# Reading an antibody interface with a MoaD/ThiS family protein

Our starting point was an antibody Fv that sat against helices and loops of its target, a MoaD/ThiS family protein from a Candidatus Bathyarchaeota archaeon. All structures and binding effects here came from computational prediction, not laboratory measurement.

The target: MVTVYVEFRGEAKRRLGIDKLTVELPENASFIELLEELERKFGWSFKDEFVDESTGSLNSKVVVLVNKTPLRRDFRLLKLKNGDTVVLFPHTVCGG

The starting design: VH: EVQLVESGGGLVQPGGSLRLSCAASGFTFSDYAMTWVRQAPGKGLEWVSVIYMVDFTGYADSVKGRFTISRHNSKNTLFLQMNSLRAEDTAVYYCARSYYRRGMDVWGQGTTVTVSS VL: DIQMTQSPSSLSASVGDRVTITCRASQSSSGGANWYQQKPGKAPKLLIFATKKLETGAPSRFSGSGSGTDFTLTISSLQPEDFATYYCQQRTFLLPGTFGQGTKLEIK

Predicted complex (target, then binder):
Amino acid sequence: MVTVYVEFRGEAKRRLGIDKLTVELPENASFIELLEELERKFGWSFKDEFVDESTGSLNSKVVVLVNKTPLRRDFRLLKLKNGDTVVLFPHTVCGG
Amino acid sequence: EVQLVESGGGLVQPGGSLRLSCAASGFTFSDYAMTWVRQAPGKGLEWVSVIYMVDFTGYADSVKGRFTISRHNSKNTLFLQMNSLRAEDTAVYYCARSYYRRGMDVWGQGTTVTVSS
Amino acid sequence: DIQMTQSPSSLSASVGDRVTITCRASQSSSGGANWYQQKPGKAPKLLIFATKKLETGAPSRFSGSGSGTDFTLTISSLQPEDFATYYCQQRTFLLPGTFGQGTKLEIK
């Protein structure tokens, strides 16, 4: 098992008051497996927010940081490691 | 039959406290996020608080620090503890369940809270 | 916070009319919009979720459309039981979402 720390940004962070969420995953878990575990914890469709269903790539309207580095659009080879920090920026607001 | 029934509303003075309950039946309560939504007389709907299946809660800015949402899964009951009540908290309070992408698909009948001298 | 503005705030129509109610969000969201019907003295009832999906048991004359910031509820042929107030709600990430101010639909 590996321990991953998840942080949310935006209105959810402000309203829910979650600083850092600890998530336990199998060794070599993918980003998709992280999203699926979060879906089980919240009953919310994380994949619909962060993944482009047609390509399986990162949704162009979100940002994900893994250890402060932006997750590439084609993240399929990424494996999460013990102690990794993942910051989720949901669908971001453009000005106006 | 899926059902939510609120109780505990009433008349209370400003600065007072009140505890609302919502009894759930006909579904697996622990599988759903639960929400309180209020409606002031003649006004629209305002979400008040949410509690997820895990121990995470959220509040509208107007009630944060004064209201506390909680749930007792083995008793299929949702609660809203309301402290430091103000006249603007006067409303019908509904409990509702939500899941995944579906909005609030089941609502209770509401319980009325009146905050008045 | 997302602000949801419904238009019109009220409207009067005859049985059989096609009715359109719009909702505009101040910012876009991937969660889409939900629509609720509320009759006087009753709790709201979910009609449409995820912008277009009809809730089980809702009449097929109700439909939803839209994307980004603009959403529409349509009643294809108004019935007497459709007298109600209608609310849109835009879903935000991990939150219930903000309701519009409501549209009161009067029959006649």
């Amino acid at each position: 098992m590996v321990t991953v720390y998840v942080e949310f940004r935006g209105e959810a962070k402000r309203r829910l008051g979650i600083d850092k969420l600890t998530v336990e995953l199998p060794e070599n878990a993918s980003f998709i497996e992280l999203l699926e575990e979060l879906e089980r914890k919240f009953g919310w469709s994380f994949k619909d927010e962060f993944v482009d269903e047609s390509t399986g790539s990162l949704n162009s309207k979100v940002v994900v940081l893994v250890n402060k580095t932006p997750l590439r659009r084609d993240f399929r080879l990424l494996k999460l490691k013990n102690g990794d920090t993942v910051v989720l920026f949901p669908h971001t607001v453009c000005g106006g | 039959e899926v059902q939510l029934v609120e109780s505990g509303g009433g008349l209370v003075q400003p600065g007072g406290s009140l505890r609302l309950s919502c009894a759930a039946s006909g579904f697996t309560f622990s599988d759903y996020a639960m929400t309180w939504v209020r409606q002031a007389p003649g006004k629209g709907l305002e979400w008040v608080s949410v509690i997820y299946m895990v121990d995470f809660t959220g509040y509208a800015d107007s009630v944060k620090g004064r209201f506390t949402i909680s749930r007792h899964n083995s008793k299929n009951t949702l609660f809203l503890q309301m402290n430091s009540l103000r006249a603007e908290d006067t409303a019908v309070y509904y409990c509702a369940r939500s899941y995944y992408r579906r909005g609030m698909d089941v609502w209770g009948q509401g319980t009325t809270v009146t905050v008045s001298s | 916070d997302i602000q949801m503005t419904q238009s019109p705030s009220s409207l009067s129509a005859s049985v059989g009319d096609r009715v359109t109610i719009t909702c505009r969000a101040s910012q876009s969201s991937s969660g889409g919009a939900n629509w609720y019907q509320q009759k006087p003295g009753k709790a709201p009832k979910l009609l449409i979720f995820a912008t277009k999906k009809l809730e089980t048991g809702a009449p097929s004359r109700f439909s939803g459309s839209g994307s980004g910031t603009d959403f529409t509820l349509t009643i294809s042929s108004l019935q007497p039981e459709d007298f109600a107030t209608y609310y849109c709600q835009q879903r935000t990430f991990l939150l219930p979402g903000t309701f519009g101010q409501g549209t009161k639909l009067e029959i006649k």

Binder residues are marked HC (heavy chain) or LC (light chain), and unmarked residues belong to the target. Numbering runs sequentially along each chain.

In CDR-L3, LC F93, L94 and L95 covered a hydrophobic patch including target F8, A12, L16, W44 and F46. CDR-H2 gathered around target F42, while HC R101 in CDR-H3 formed a salt bridge with target D48.

## 1. LC S28N and L94G

With LC S28N and L94G, predicted binding was strongly disfavoured against our reference, the starting design. No reliable pose emerged. The serine had hydrogen-bonded to H91, and the leucine had nestled among F8, F42, W44 and F46. Glycine would leave that space empty, though neither mutation was tested alone.

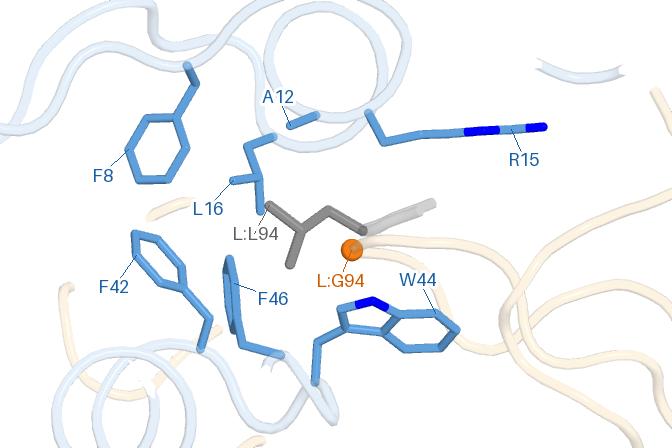
LC L94G, with the old side chain gray, the new residue orange and target residues, including F8, F42 and W44, blue. Here and below, any dashes link polar atoms that lie close in one sampled model; a bond that most other predictions lack is treated as absent in the text.

## 2. HC G58N and LC F93P

HC G58N with LC F93P amounted to a large predicted setback. The model could not place the binder confidently. The glycine had only grazed R15 and L16, whereas the phenylalanine had lain against W44, F46, F50 and P90. Proline removes that aromatic surface and constrains the backbone, a plausible double cost.

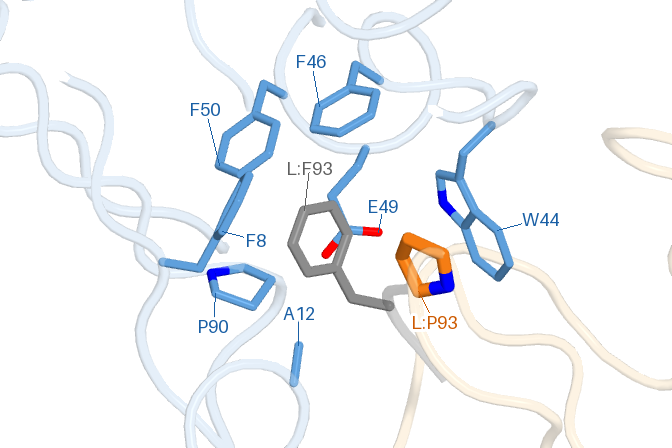
LC F93P laid onto the reference pose, near target W44, F46 and F50.

## 3. HC G58A and LC L95M

HC G58A with LC L95M retained about the same predicted affinity, so the reference stayed. Alanine still only brushed R15 and L16. Methionine kept leucine's contacts with that pair but lost E11 and A12. Elsewhere, new HC packing against W44 may have offset the losses, which included a salt bridge to R14.

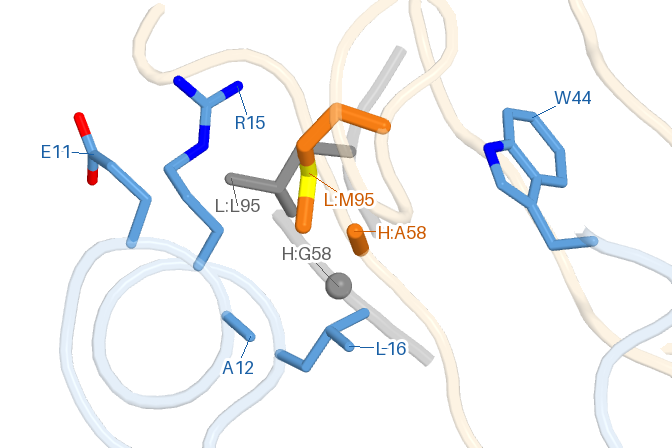
LC L95M and HC G58A beside target E11, A12, R15 and L16.

## 4. HC R101T, LC R91M and LC L94V

Introduced into the reference, HC R101T, LC R91M and LC L94V produced a large loss in modelled binding. The pose became uncertain. Threonine could not preserve the D48 salt bridge, and valine would reach less deeply into the hydrophobic patch. LC R91 had merely skimmed W44.

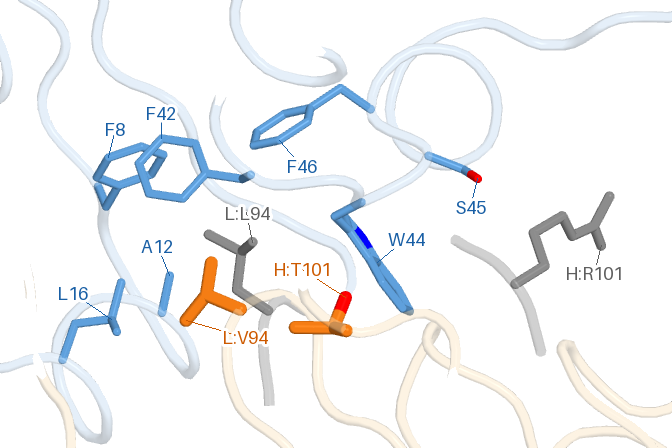
LC L94V and HC R101T with target F8, F42, W44 and S45.

## 5. LC A33V and F93P

For LC A33V with F93P, the computed verdict was a greatly impaired binder. There was no dependable pose. LC A33 had made no lasting target contact, so suspicion fell on the proline, shared with design 2, and the loss of aromatic packing.

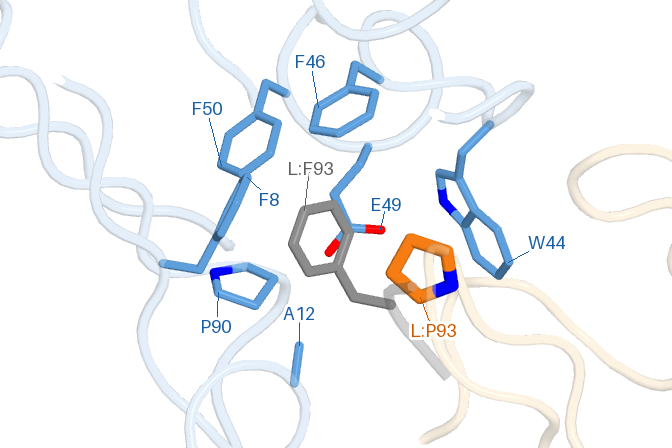
LC F93P overlaid on the reference pose, with target F8, F50 and P90.

## 6. HC V54E and LC S28R

Under HC V54E and LC S28R, the interaction was predicted to be heavily disfavoured. Valine had rested against K41, and serine had hydrogen-bonded to H91. Both gave way to larger, charged residues, but without a trustworthy pose the cause remained unclear.

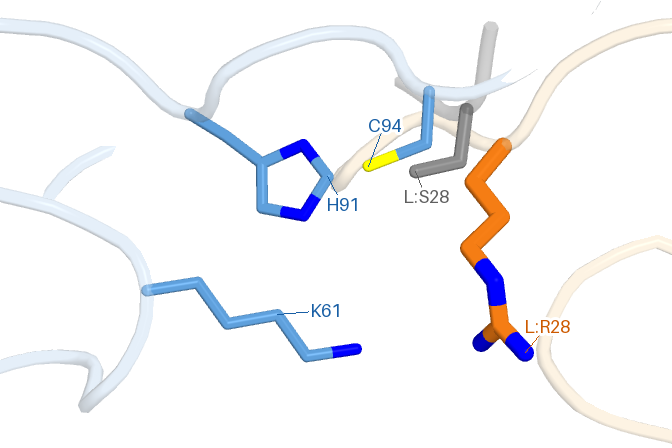
LC S28R near target K61, H91 and C94.

## 7. LC S29I and L94Y

LC S29I with L94Y was a major computed setback. No convincing complex formed. The serine had scarcely reached H91, but the leucine had been surrounded by hydrophobic residues, where tyrosine's bulk and polar hydroxyl may have fitted poorly.

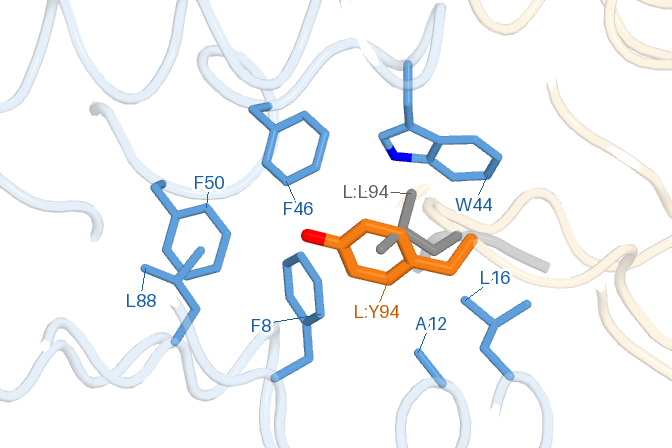
LC L94Y laid onto the reference pose, among target F8, W44, F46 and L88.

## 8. HC V50D, HC Y100E and LC F93L

With HC V50D, HC Y100E and LC F93L, predicted affinity fell far below the reference. The pose was unresolved. Aspartate would put charge near hydrophobic L16, glutamate removed a ring that had met W44 and S45, and leucine offered the aromatic patch less surface. Any of these could have contributed.

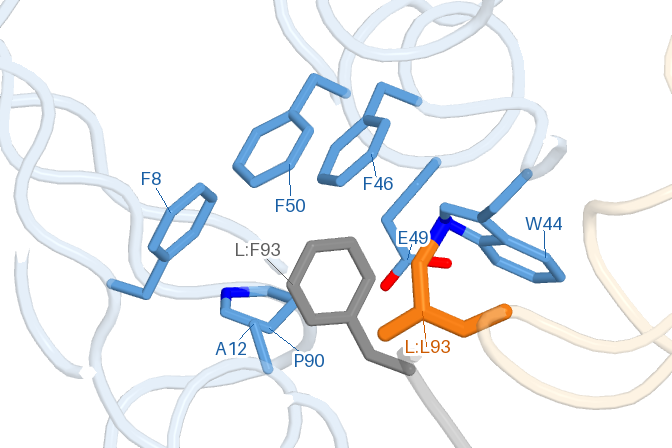
LC F93L with target W44, F46, F50 and P90.

## 9. HC Y52Q and G58L

Adding HC Y52Q and G58L produced essentially no net change in predicted binding, and neither was kept. Glutamine held tyrosine's contact with F42 but traded L16 for G43, while leucine only grazed R15. The pose shifted: HC F56 moved from I18 and L21 to L16, and LC K53 gained a salt bridge with E53 as HC D61 lost its own with R14.

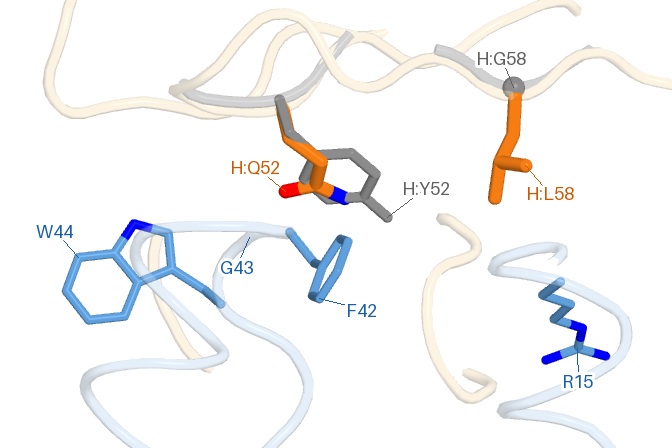
HC Y52Q and G58L near target R15, F42 and G43, with the reference laid onto the new pose.

## 10. HC V54P and F56G

The modelled verdict on HC V54P with F56G was a much poorer binder. Its placement was unreliable. Valine had touched K41, and phenylalanine had covered I18, L21 and F42. Glycine removed that hydrophobic cover, and either mutation might have reshaped CDR-H2.

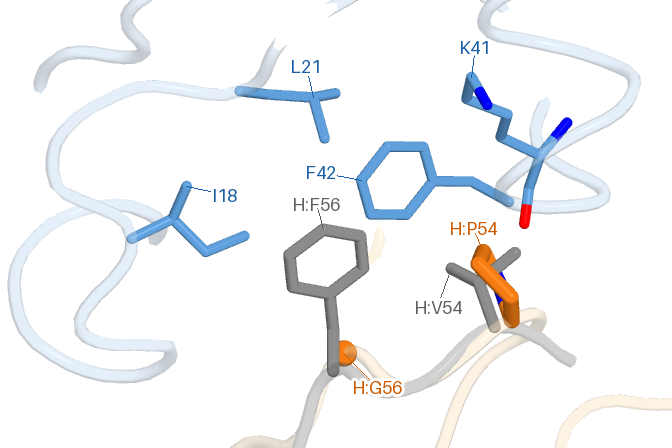
HC F56G and V54P overlaid on the reference pose, near target I18, L21, K41 and F42.

## 11. HC F56I, LC R91L and LC F93W

With HC F56I, LC R91L and LC F93W, computed binding was strongly disfavoured. No clear pose remained. Isoleucine may have covered I18 and L21 less well, and tryptophan may have crowded the site by F46 and F50. The arginine had only brushed W44.

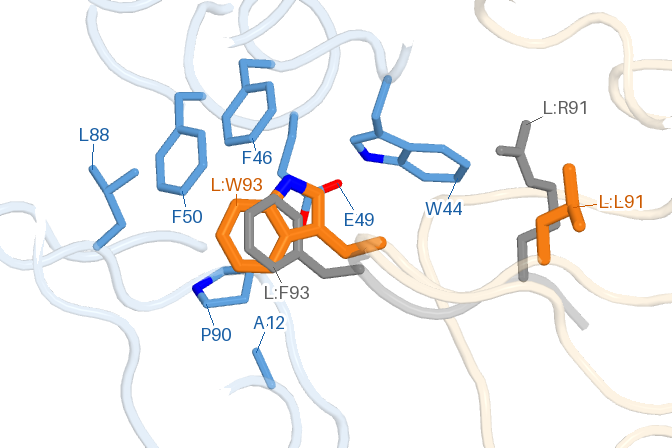
LC F93W and R91L with target W44, F46, E49 and F50.

## 12. HC M53V, LC F93I and LC L95N

HC M53V, LC F93I and LC L95N added up to a severe predicted setback. The model found no secure placement. Methionine had lain against F42 and G43. In CDR-L3, losing the aromatic ring and setting polar asparagine beside A12 and L16 plausibly eroded the hydrophobic fit.

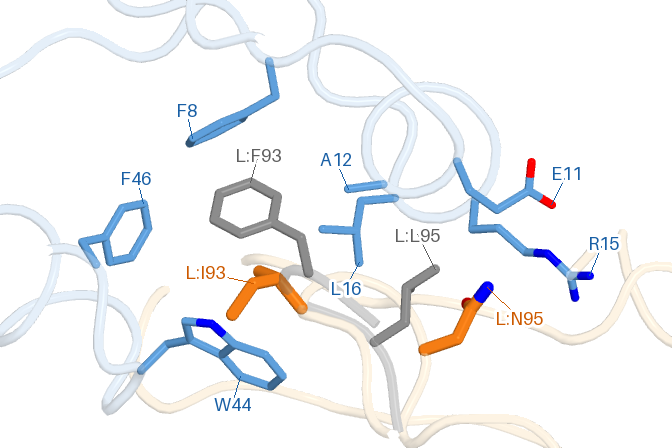
LC F93I and L95N laid onto the reference pose, near target A12, L16, W44 and F46.

## 13. HC M53V, V54I and Y100K

With HC M53V, V54I and Y100K, predicted affinity rose greatly, and this design became the reference. HC V53 traded G43 for K41 and formed a backbone hydrogen bond with F42. HC I54 reached beyond K41 to L21 and F42, adding a backbone hydrogen bond with K41.

HC K100 lost tyrosine's backbone bond to G43 and only skimmed the surface, while HC A33, HC Y52 and LC P96 gained packing against W44. A closer CDR-H2 fit was a likely contributor, though no single mutation could be credited.

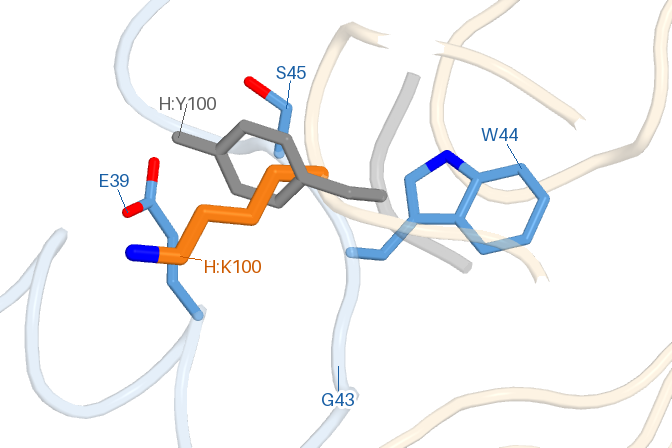
HC Y100K beside target E39, G43, W44 and S45.

## 14. HC K100H and LC L94I

Introduced into the new reference, HC K100H and LC L94I produced a steep loss in predicted binding. Histidine settled against E39, which lysine had only grazed. Isoleucine kept F8, A12, L16 and F42 but lost W44 and F46. Like the earlier glycine, valine and tyrosine designs, this suggested that leucine's particular shape mattered.

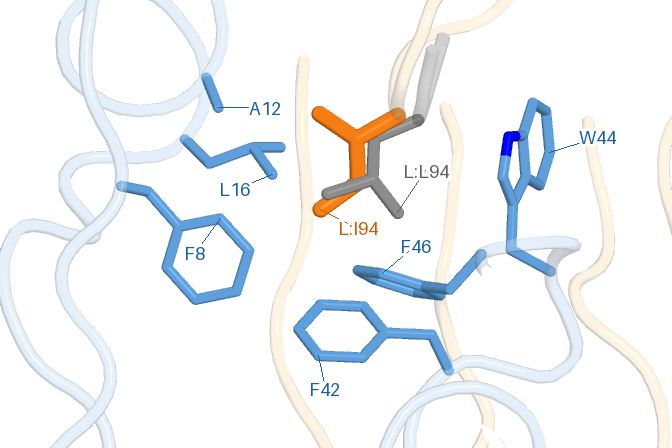
LC L94I among target F8, F42, W44 and F46.

## 15. HC V53F, LC S29T and LC S30K

For HC V53F, LC S29T and LC S30K, the predicted verdict was a far weaker binder. No credible pose appeared. Phenylalanine might have crowded valine's place beside K41 and F42, and lysine might have disrupted the hydrogen bonds from LC S30 to E49 and H91. LC S29 had hardly met H91.

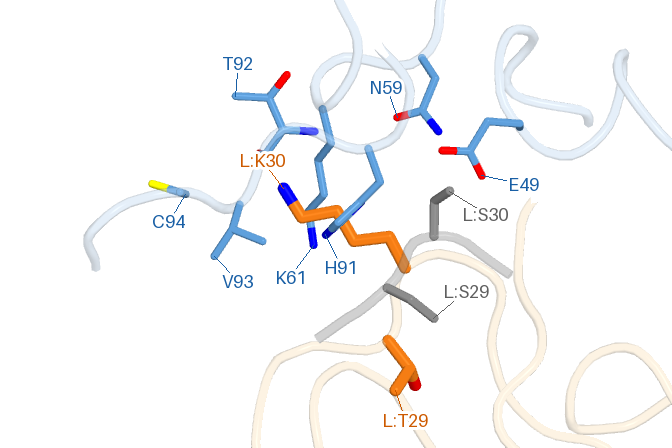
LC S30K and S29T overlaid on the reference pose, near target E49, N59 and H91.

## 16. HC Y52F and Y99D

Under HC Y52F and Y99D, predicted binding was favoured, and both mutations joined the reference. Phenylalanine kept tyrosine's contacts with L16, F42 and W44, suggesting the hydroxyl was dispensable. Neither residue at HC 99 steadily engaged the target, so direct contacts did not explain the gain.

Elsewhere, HC K100 and LC T92 gained backbone hydrogen bonds to S45 and W44, respectively, while HC A33 left W44 and LC F93 left F8.

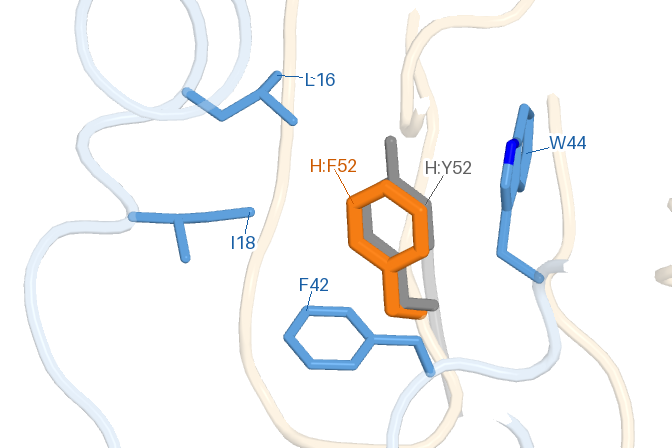
HC Y52F with target L16, I18, F42 and W44.

## What the predictions favoured

Design 16 was best overall, with predicted binding far better than the start. It carried HC Y52F, M53V, V54I, Y99D and Y100K, with the LC unchanged.

The final design: VH: EVQLVESGGGLVQPGGSLRLSCAASGFTFSDYAMTWVRQAPGKGLEWVSVIFVIDFTGYADSVKGRFTISRHNSKNTLFLQMNSLRAEDTAVYYCARSDKRRGMDVWGQGTTVTVSS VL: DIQMTQSPSSLSASVGDRVTITCRASQSSSGGANWYQQKPGKAPKLLIFATKKLETGAPSRFSGSGSGTDFTLTISSLQPEDFATYYCQQRTFLLPGTFGQGTKLEIK

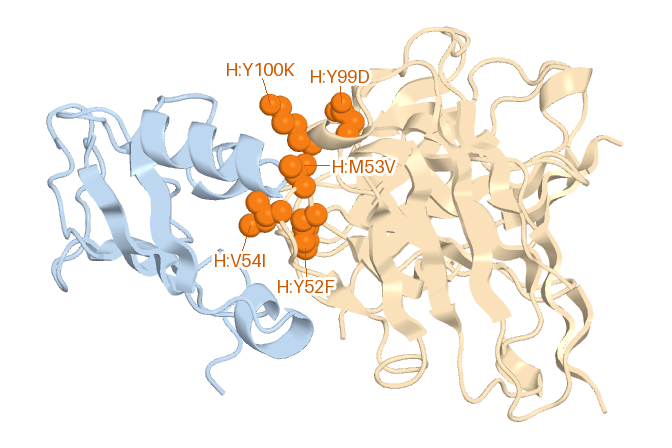
The final complex, with the target pale blue, the binder pale orange and side chains differing from the start as orange spheres.

The predictions favoured two hydrophobic anchors. In CDR-L3, phenylalanine at LC 93 and leucine at LC 94 fitted the target's aromatic patch, while LC 95 accepted leucine or methionine. In CDR-H2, aromatic HC F52 and F56 flanked branched HC V53 and I54, whose backbones hydrogen-bonded to target F42 and K41. Around these anchors, HC R101, LC R91 and LC D1 formed salt bridges with target E39, D48 and R15, respectively, and small, polar LC S30 hydrogen-bonded to E49 and N59.

Mutations always came in groups, so lessons about single positions remained inferences. Still, the predictions argued against replacing LC F93 or L94, even conservatively, against removing the ring of HC F56 and, more tentatively, against an aromatic residue at HC 53 or glutamate or proline at HC 54.